# Fitting an antibody to an I36 family protein

A tyrosine on a strand of the target, a peptidase inhibitor family I36 protein from Actinomycetes, lies where the starting antibody's first and third heavy-chain loops meet.

Target: MRKLATGTLLATLILVSVPGAPAAQAASDTGTFCLYEHDDFKGGKWCIAGAPHRGYKRDDNLGNNYWSGTQRKVNNGASSMKNTTRCSITLFDDYALGTGPTYYAQIRSQDADLTNNGMDNKASSLYMNCD

Starting antibody Fv: VH: QVQLVQSGAEVKKPGASVKVSCKASGYRSHLNIIHWVRQAPGQGLEWVGWIFLDIDVTFYAQKFRGRVTMTRDTSISTAYMELSRLRSDDTAVYYCARVNYLGGIVIMAYWGRGTLVTVSS VL: QAVLTQPPSVSGAPGQRVTISCTGSSSNIGGGYHVHWYQQLPGTAPKLLIYGNSNRASGVPDRFSGSKSGTSASLAITGLQAEDEADYYCQSDDKSLKAEVFGGGTQLTVL

The two are predicted to dock like this:
């Protein structure tokens, strides 16, 4: 029957490959910030890339993000993190950088158990500052 | 080091507005949030809201929504709190407080000396 | 009145131990949110004393300690000294109010 997978997947890659030198070098040099569903960096994993320059990123609703390869939402589900970026990350309990408890991930840091810092299974939005 | 310099005392009549400033100087951090907290004479601390200095994001306590506006001027690292339709029970010292982070915990670590706002006829 | 309940005053003699309670609810302290403590000397701005339930701020002597259990938190001061005479406030986050919330404050008198 039709080769549905053929055209659509390649079109996506083509958009990504405007690539010229898409931040290929920068992506590898900037590291990632990753949340994990369970303690000790286990379970589902969700990551965002750092940035090579000063700037800010934000995700106003981690409920629009899923643990890789699953249908389980990231919001209210993270228990550990790794930050290999040069950027700091602030996790917020509420959506859209709302009030409530916050957790600050220093550059190039990790935390095997967010319970120790009051953020276990609470994060719903984040702010990334690459200074 | 981190310093928060607030504007001077103000005397206002009921129905007026007041705009208090808070200039942050010293070490820049990756998280530049300023809280505003007030204290009526002889009373406890009351949270008014917060503002990011780096981006235009604010959050106000419900009690003050519709009367408070927080703004910033990033070129001079200054936060402002404006309170309108003043009443006598708005008489208070208004503190700004800048967050810091320790071990992943975000806290109101640095406080200005406060700005006395007196509302009287 | 205040979302977090503290005794209005406590007192103790020099060298004694005093505790200051801070009682909240499931929407704040009981919901897993941190408790912070501030000391306010007469005529001055609040100063961070304890953060994240039990961590001392820089320069705070180890005779100050904080703890949290259930919906309540406690500040303990041992070896009470005259300079400890101040007002003390607990603070946490409240999910229902979407606010930072303070206790009503406790006036500590050193006899």
């Amino acid at each position: 029957m039709r080769k549905l997978a053929t055209g659509t997947l390649l079109a996506t890659l083509i958009l990504v490959s405007v690539p010229g030198a898409p931040a290929a070098q920068a992506a590898s040099d900037t590291g990632t910030f990753c949340l994990y569903e369970h303690d000790d960096f286990k379970g589902g994993k969700w990551c965002i890339a750092g940035a090579p320059h000063r700037g800010y990123k934000r995700d106003d609703n981690l409920g629009n993000n899923y643990w890789s390869g699953t249908q389980r939402k990231v919001n209210n589900g993270a228990s550990s993190m790794k930050n290999t970026t040069r950027c700091s990350i602030t996790l917020f309990d509420d959506y859209a950088l709302g009030t409530g408890p916050t957790y600050y991930a220093q550059i190039r840091s990790q935390d095997a158990d967010l319970t120790n810092n009051g953020m276990d299974n609470k994060a719903s939005s984040l702010y990334m500052n690459c200074d | 080091q981190v310093q928060l310099v607030q504007s001077g005392a103000e005397v206002k009549k009921p129905g007026a507005s007041v705009k208090v400033s808070c200039k942050a100087s010293g070490y820049r951090s990756h998280l530049n949030i300023i809280h505003w907290v007030r204290q009526a004479p002889g009373q406890g601390l009351e949270w008014v809201g917060w503002i990011f200095l780096d981006i235009d994001v604010t959050f106000y306590a419900q009690k003050f929504r519709g009367r408070v506006t927080m703004t910033r001027d990033t070129s001079i690292s200054t936060a402002y709190m404006e309170l309108s339709r003043l009443r006598s029970d708005d008489t208070a010292v208004y503190y700004c407080a800048r967050v810091n982070y320790l071990g992943g915990i975000v806290i109101m670590a640095y406080w200005g000396r406060g700005t006395l706002v007196t509302v009287s006829s | 009145q205040a979302v977090l309940t503290q005794p209005p005053s406590v007192s103790g003699a020099p060298g004694q131990r005093v505790t200051i309670s801070c009682t909240g609810s499931s929407s704040n302290i009981g919901g897993g949110y941190h408790v912070h403590w501030y000391q306010q000397l007469p005529g001055t701005a609040p100063k961070l004393l304890i953060y994240g339930n039990s961590n001392r701020a820089s320069g705070v002597p180890d005779r100050f300690s904080g703890s949290k259990s259930g919906t309540s938190a406690s500040l303990a001061i041992t070896g009470l000294q005259a300079e400890d005479e101040a007002d003390y406030y607990c603070q946490s986050d409240d999910k229902s109010l979407k606010a930072e919330v303070f206790g009503g404050g406790t006036q500590l008198t050193v006899l």

That tyrosine is Tyr104. Target residues have no prefix, while antibody residues carry H: (heavy) or L: (light) and are numbered sequentially along each chain. Structures are modelled, and every effect comes from comparing predicted interfaces, not from measurement. The parent is the best design so far.

## 1. H:Arg28Thr

H:Arg28 in CDR-H1 makes no lasting target contact. What happens with threonine there?

The change is expected to hurt. The mutant has no reliable pose, and the parent's contacts do not explain why.

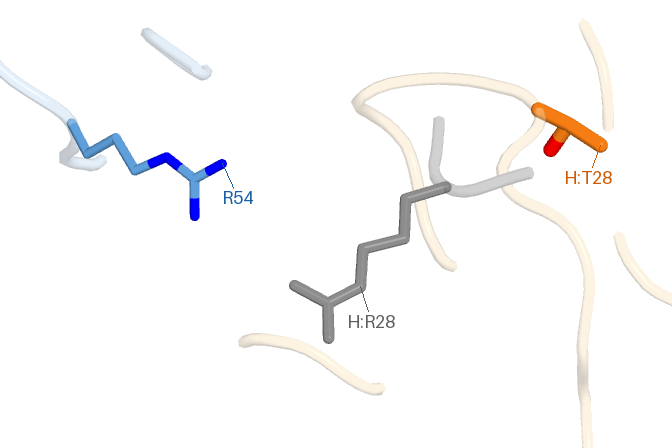
H:Arg28Thr is overlaid on the parent's pose near Arg54, with the old side chain gray, the new orange and the target blue. Throughout, dashed lines are the polar contacts of just the one model drawn; the text follows the consensus of the predictions, so the two can differ.

## 2. H:Asp54Ser

In CDR-H2, H:Asp54 only grazes Tyr56 and Tyr127. How does serine compare?

Serine is expected to hurt, leaving the binding mode uncertain. Aspartate may support the loop's shape, though the contacts cannot establish this.

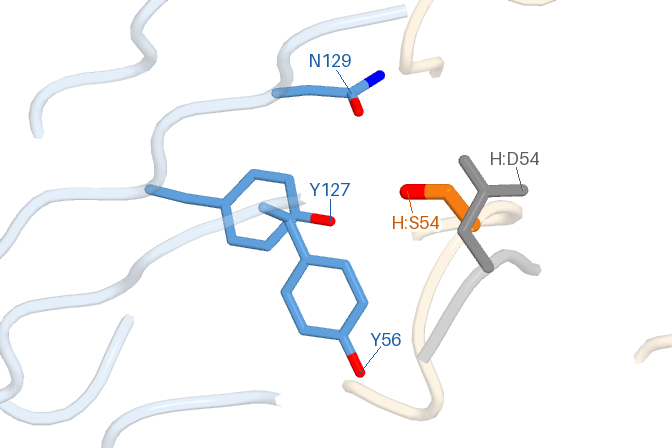
H:Asp54Ser is shown with Tyr56, Tyr127 and Asn129.

## 3. H:His30Arg and H:Met108Arg

H:His30 in CDR-H1 hydrogen-bonds to Ser88 and Asn129 and touches Tyr104 and Asp131. H:Met108 in CDR-H3 has no steady target partner. What do arginines do here?

Together they are expected to hurt. No dependable pose emerges, perhaps because charge suits the methionine's surroundings poorly.

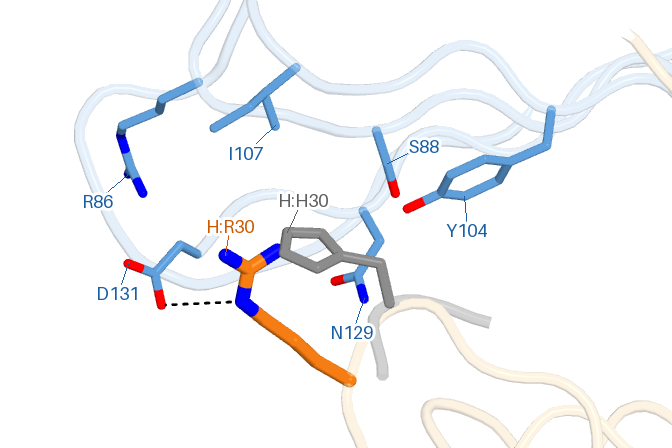
H:His30Arg appears among Arg86, Ser88, Tyr104, Asn129 and Asp131.

## 4. H:His30Arg and H:Val57His

The parent still has H:His30 against Ser88 and Asn129, while H:Val57 in CDR-H2 brushes Arg58. How does this pairing fare?

It is expected to help and becomes the parent. H:Arg30 loses the Ser88 hydrogen bond but reaches Ile107 and bonds to the Asp131 backbone. H:His57 rests on Leu97 and hydrogen-bonds to the Ala96 and Leu97 backbone, as valine's side chain cannot. Either change could supply the gain, and the previous setback now seems more likely due to H:Met108Arg.

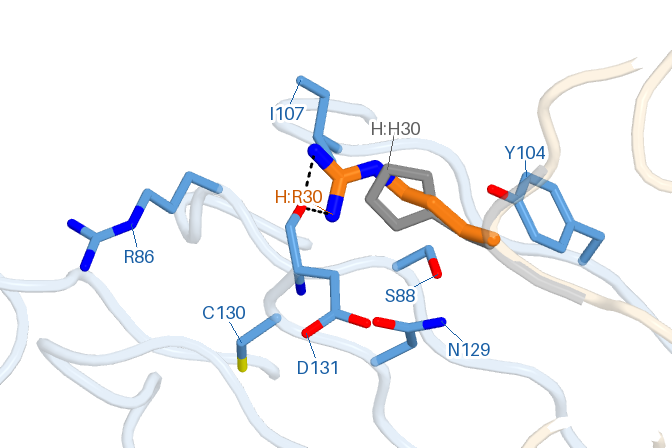
H:His30Arg is drawn with Ser88, Tyr104, Ile107, Asn129 and Asp131.

## 5. H:Leu31Val

H:Leu31 in CDR-H1 nestles against Thr90, Tyr104 and Tyr127. What follows from shortening it?

Valine is expected to hurt badly, and its complex cannot be placed with confidence. It probably falls short of the surface leucine covers.

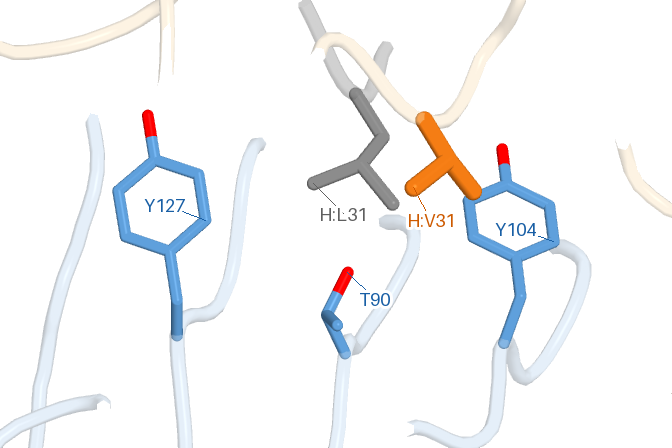
Thr90, Tyr104 and Tyr127 surround H:Leu31Val.

## 6. H:Asp54Trp and H:Phe59Asn

Within CDR-H2, H:Asp54 now leans on Tyr56, and H:Phe59 on Thr99. What if one gains an aromatic side chain and the other loses its own?

This exchange is expected to hurt, with no trustworthy pose. Tryptophan might crowd Tyr56, or asparagine might give up useful packing.

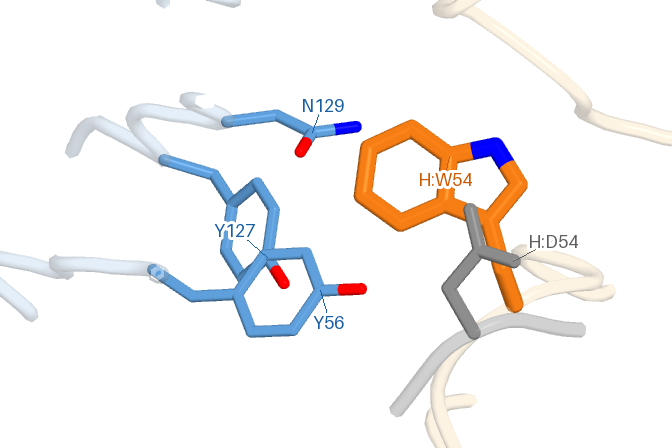
H:Asp54Trp appears beside Tyr56, Tyr127 and Asn129.

## 7. H:Asp54Ile and L:Lys98Ser

H:Asp54 touches Tyr56, and L:Lys98 in CDR-L3 forms a salt bridge with Asp94. What does removing both charges do?

It is expected to hurt greatly, and the pose is unresolved. Serine cannot keep the salt bridge, a plausible cause, but isoleucine may share the blame.

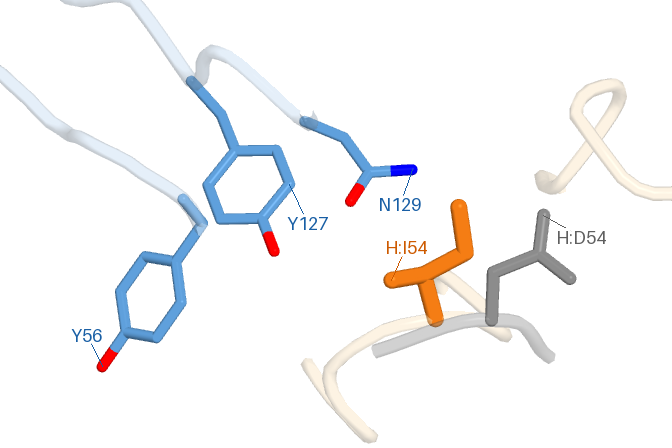
Tyr56, Tyr127 and Asn129 accompany H:Asp54Ile.

## 8. H:Arg30Gln and H:Leu31Val

H:Arg30 bonds to Asn129 and Asp131, while H:Leu31 covers Thr90, Tyr104 and Tyr127. How do shorter side chains fare at both?

The pair is expected to hurt severely and yields no convincing pose. Valine alone was also very costly, so glutamine's effect is unknown.

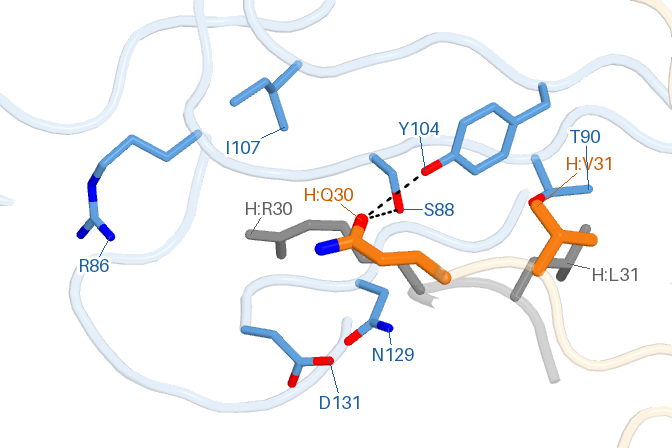
H:Arg30Gln and H:Leu31Val are shown with Ser88, Thr90, Tyr104, Asn129 and Asp131.

## 9. H:Tyr101Leu

H:Tyr101 in CDR-H3 lies against Tyr104. What does a hydrophobic residue without a ring do there?

Leucine is expected to hurt. With no firm pose to inspect, one can only infer that a flat ring suits Tyr104 better.

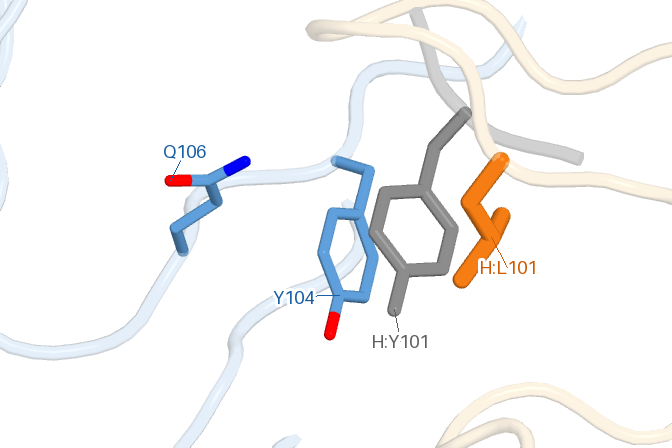
H:Tyr101Leu is drawn beside Tyr104 and Gln106.

## 10. H:Tyr101His and H:Val106Ile

In CDR-H3, H:Tyr101 meets Tyr104, and H:Val106 spans Thr102, Tyr103 and Tyr104. What comes of a smaller ring and a longer branch?

This mutant is expected to help greatly and becomes the parent. Histidine keeps the Tyr104 contact, and isoleucine extends to Pro101. Fuller coverage of this stretch may outweigh the lost salt bridge between L:Lys95 and Asp93, although neither change is tested alone.

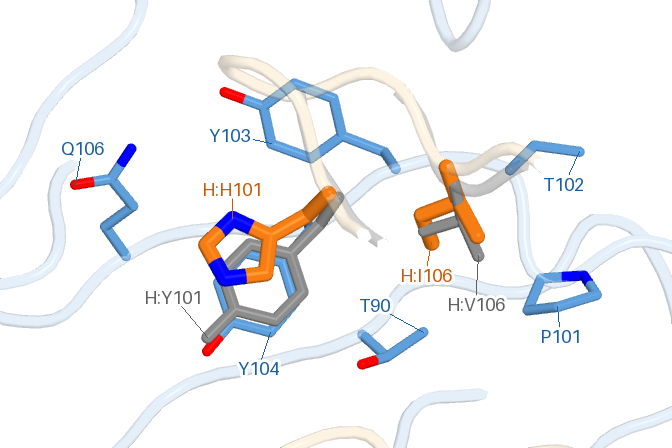
H:Val106Ile and H:Tyr101His appear with Pro101, Thr102, Tyr103, Tyr104 and Gln106.

## 11. H:His57Ala and L:Asp94Ser

H:His57 bonds to the Ala96 and Leu97 backbone, whereas L:Asp94 in CDR-L3 hardly reaches Thr99. What if both are trimmed?

Trimming is expected to hurt. Alanine only skims Arg58 and Leu97, and serine finds no steady partner. The lost histidine bonds probably matter more than a bond gained between L:Glu100 and Thr99.

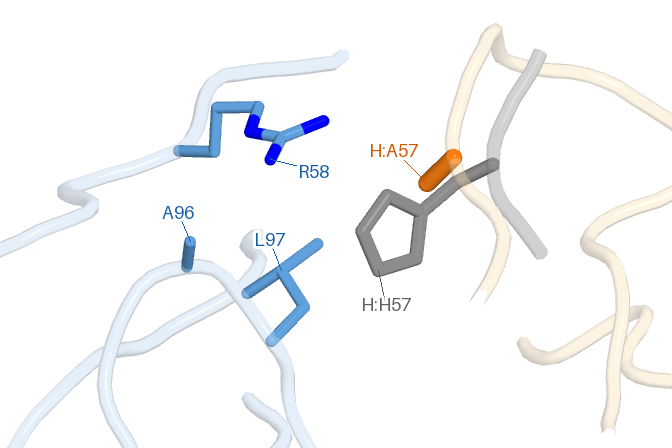
H:His57Ala is shown near Arg58, Ala96 and Leu97.

## 12. H:Leu31Met and L:Asp93His

H:Leu31 contacts Thr90 and Tyr104. In CDR-L3, L:Asp93 sits near the like charge of the target's Asp93. How do methionine and histidine compare?

On balance they are expected to hurt. Methionine keeps leucine's partners and histidine settles on Thr99, Gly100 and Pro101, but H:Arg30 loses its packing against Asn129, as does H:Ile55 against Tyr56. Methionine may nudge its neighbours, masking any benefit from histidine.

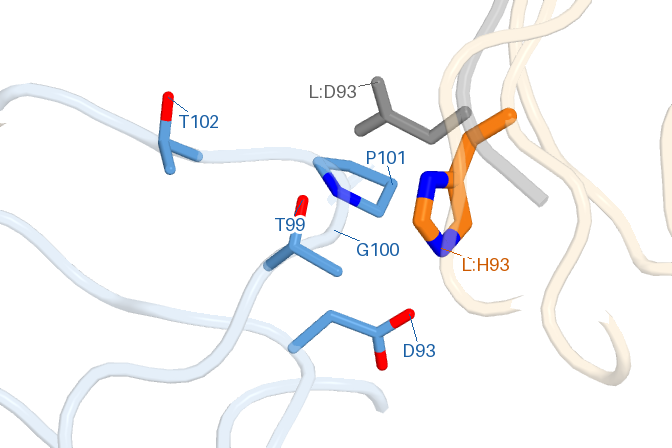
L:Asp93His is drawn with the target's Asp93, Thr99, Gly100 and Pro101.

## 13. L:Asp93Arg

L:Asp93 still faces the target's Asp93. What does reversing its charge do?

Arginine is expected to help and is carried forward. It forms a salt bridge with Asp93 and hydrogen-bonds to Thr102 and the Gly100 and Pro101 backbone. Repulsion has apparently become attraction, with the long side chain reaching further polar partners.

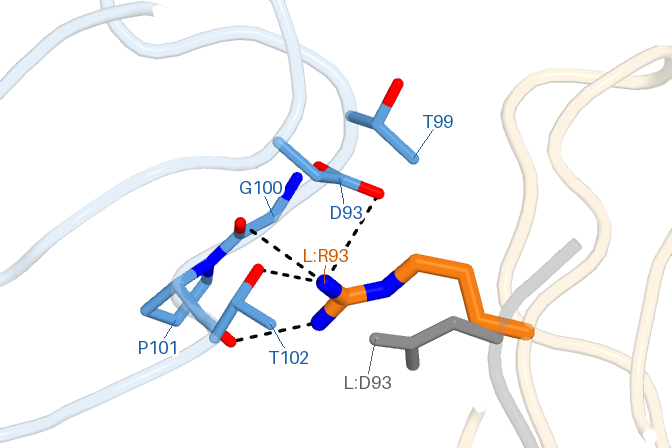
L:Asp93Arg appears with the target's Asp93, Gly100, Pro101 and Thr102.

## 14. H:Phe59Leu and L:Gly32Phe

H:Phe59 rests on Gly98 and Thr99, and L:Gly32 in CDR-L1 grazes Gly118 and Lys122. What if the phenyl ring moves between these positions?

The move is expected to hurt. Leucine keeps only Thr99, and the new phenylalanine remains at the margin. L:Arg93 loses its salt bridge and H:Trp50 its bond to Thr99, suggesting a looser fit around this target loop.

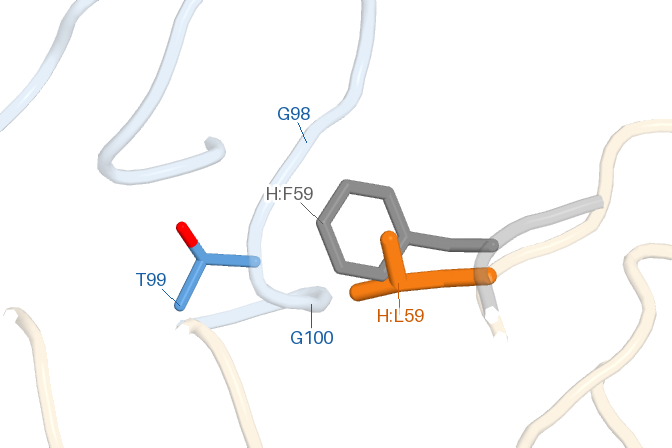
H:Phe59Leu is shown beside Gly98, Thr99 and Gly100.

## 15. H:Ile33Trp and H:Trp50Gln

H:Ile33 in CDR-H1 touches Pro101. H:Trp50 in CDR-H2 covers Phe92 and Thr99 through Pro101, bonding to the Thr99 backbone. What does relocating the tryptophan do?

This mutant is expected to hurt considerably. H:Trp33 reaches only Pro101, glutamine scarcely meets the loop, and contacts with Thr90, Tyr56 and Asn117 are lost elsewhere. The missing indole is a likely cause, though added bulk at H:33 may contribute.

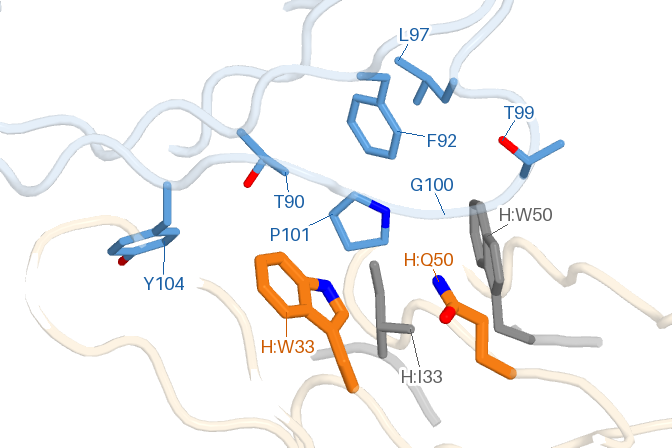
H:Trp50Gln and H:Ile33Trp appear with Phe92, Thr99, Gly100 and Pro101.

## 16. H:His101Leu and H:Gly103Tyr

In CDR-H3, H:His101 contacts Tyr104 and Gln106, while H:Gly103 lightly brushes both and Asn117. How do leucine and tyrosine fare?

They are expected to hurt. Leucine keeps only Tyr104, and tyrosine gains no stable contact. H:Gly104 loses its backbone bond to Tyr104, and H:Arg30 some packing. The loop may need glycine's flexibility, histidine's ring or both.

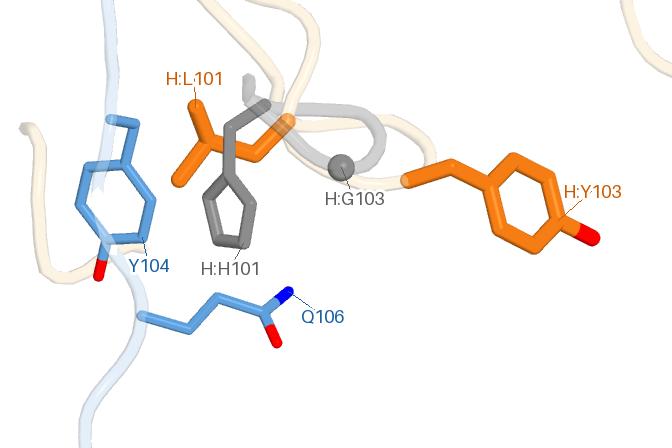
H:His101Leu and H:Gly103Tyr are drawn with Tyr104 and Gln106.

## What this target wants

Mutant 13 is the best design, with a predicted interface far better than the start's. It carries H:His30Arg, H:Val57His, H:Tyr101His, H:Val106Ile and L:Asp93Arg.

Final design: VH: QVQLVQSGAEVKKPGASVKVSCKASGYRSRLNIIHWVRQAPGQGLEWVGWIFLDIDHTFYAQKFRGRVTMTRDTSISTAYMELSRLRSDDTAVYYCARVNHLGGIIIMAYWGRGTLVTVSS VL: QAVLTQPPSVSGAPGQRVTISCTGSSSNIGGGYHVHWYQQLPGTAPKLLIYGNSNRASGVPDRFSGSKSGTSASLAITGLQAEDEADYYCQSRDKSLKAEVFGGGTQLTVL

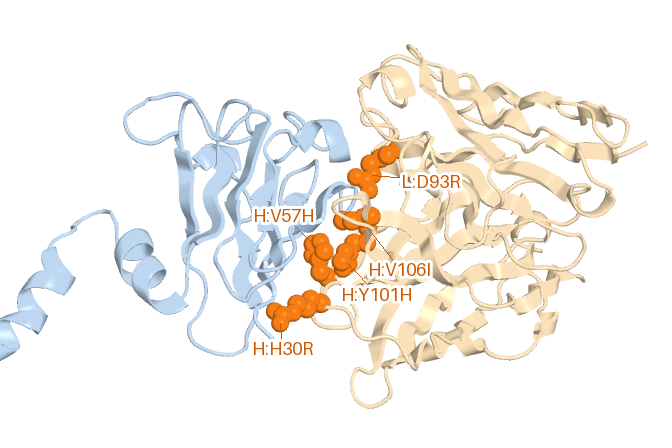
The final complex shows the target in pale blue and the antibody in pale orange, with changed side chains as orange spheres.

Around Tyr104, the predictions favor leucine at H:31, a ring at H:101 together with isoleucine at H:106, and a backbone bond from H:Gly104. Along the loop from Ala96 to Pro101, they favor aromatics at H:50 and H:59 and a hydrogen-bonding histidine at H:57, introduced alongside arginine at H:30. The acidic Asp93 and Asp94 suit positive side chains at L:93 and L:98.

The predictions argue against shortening H:Leu31, replacing H:Asp54 or H:Arg28 merely because they touch little, stripping rings from the interface, or facing Asp93 with another acid. Preferences drawn only from paired changes remain the least certain.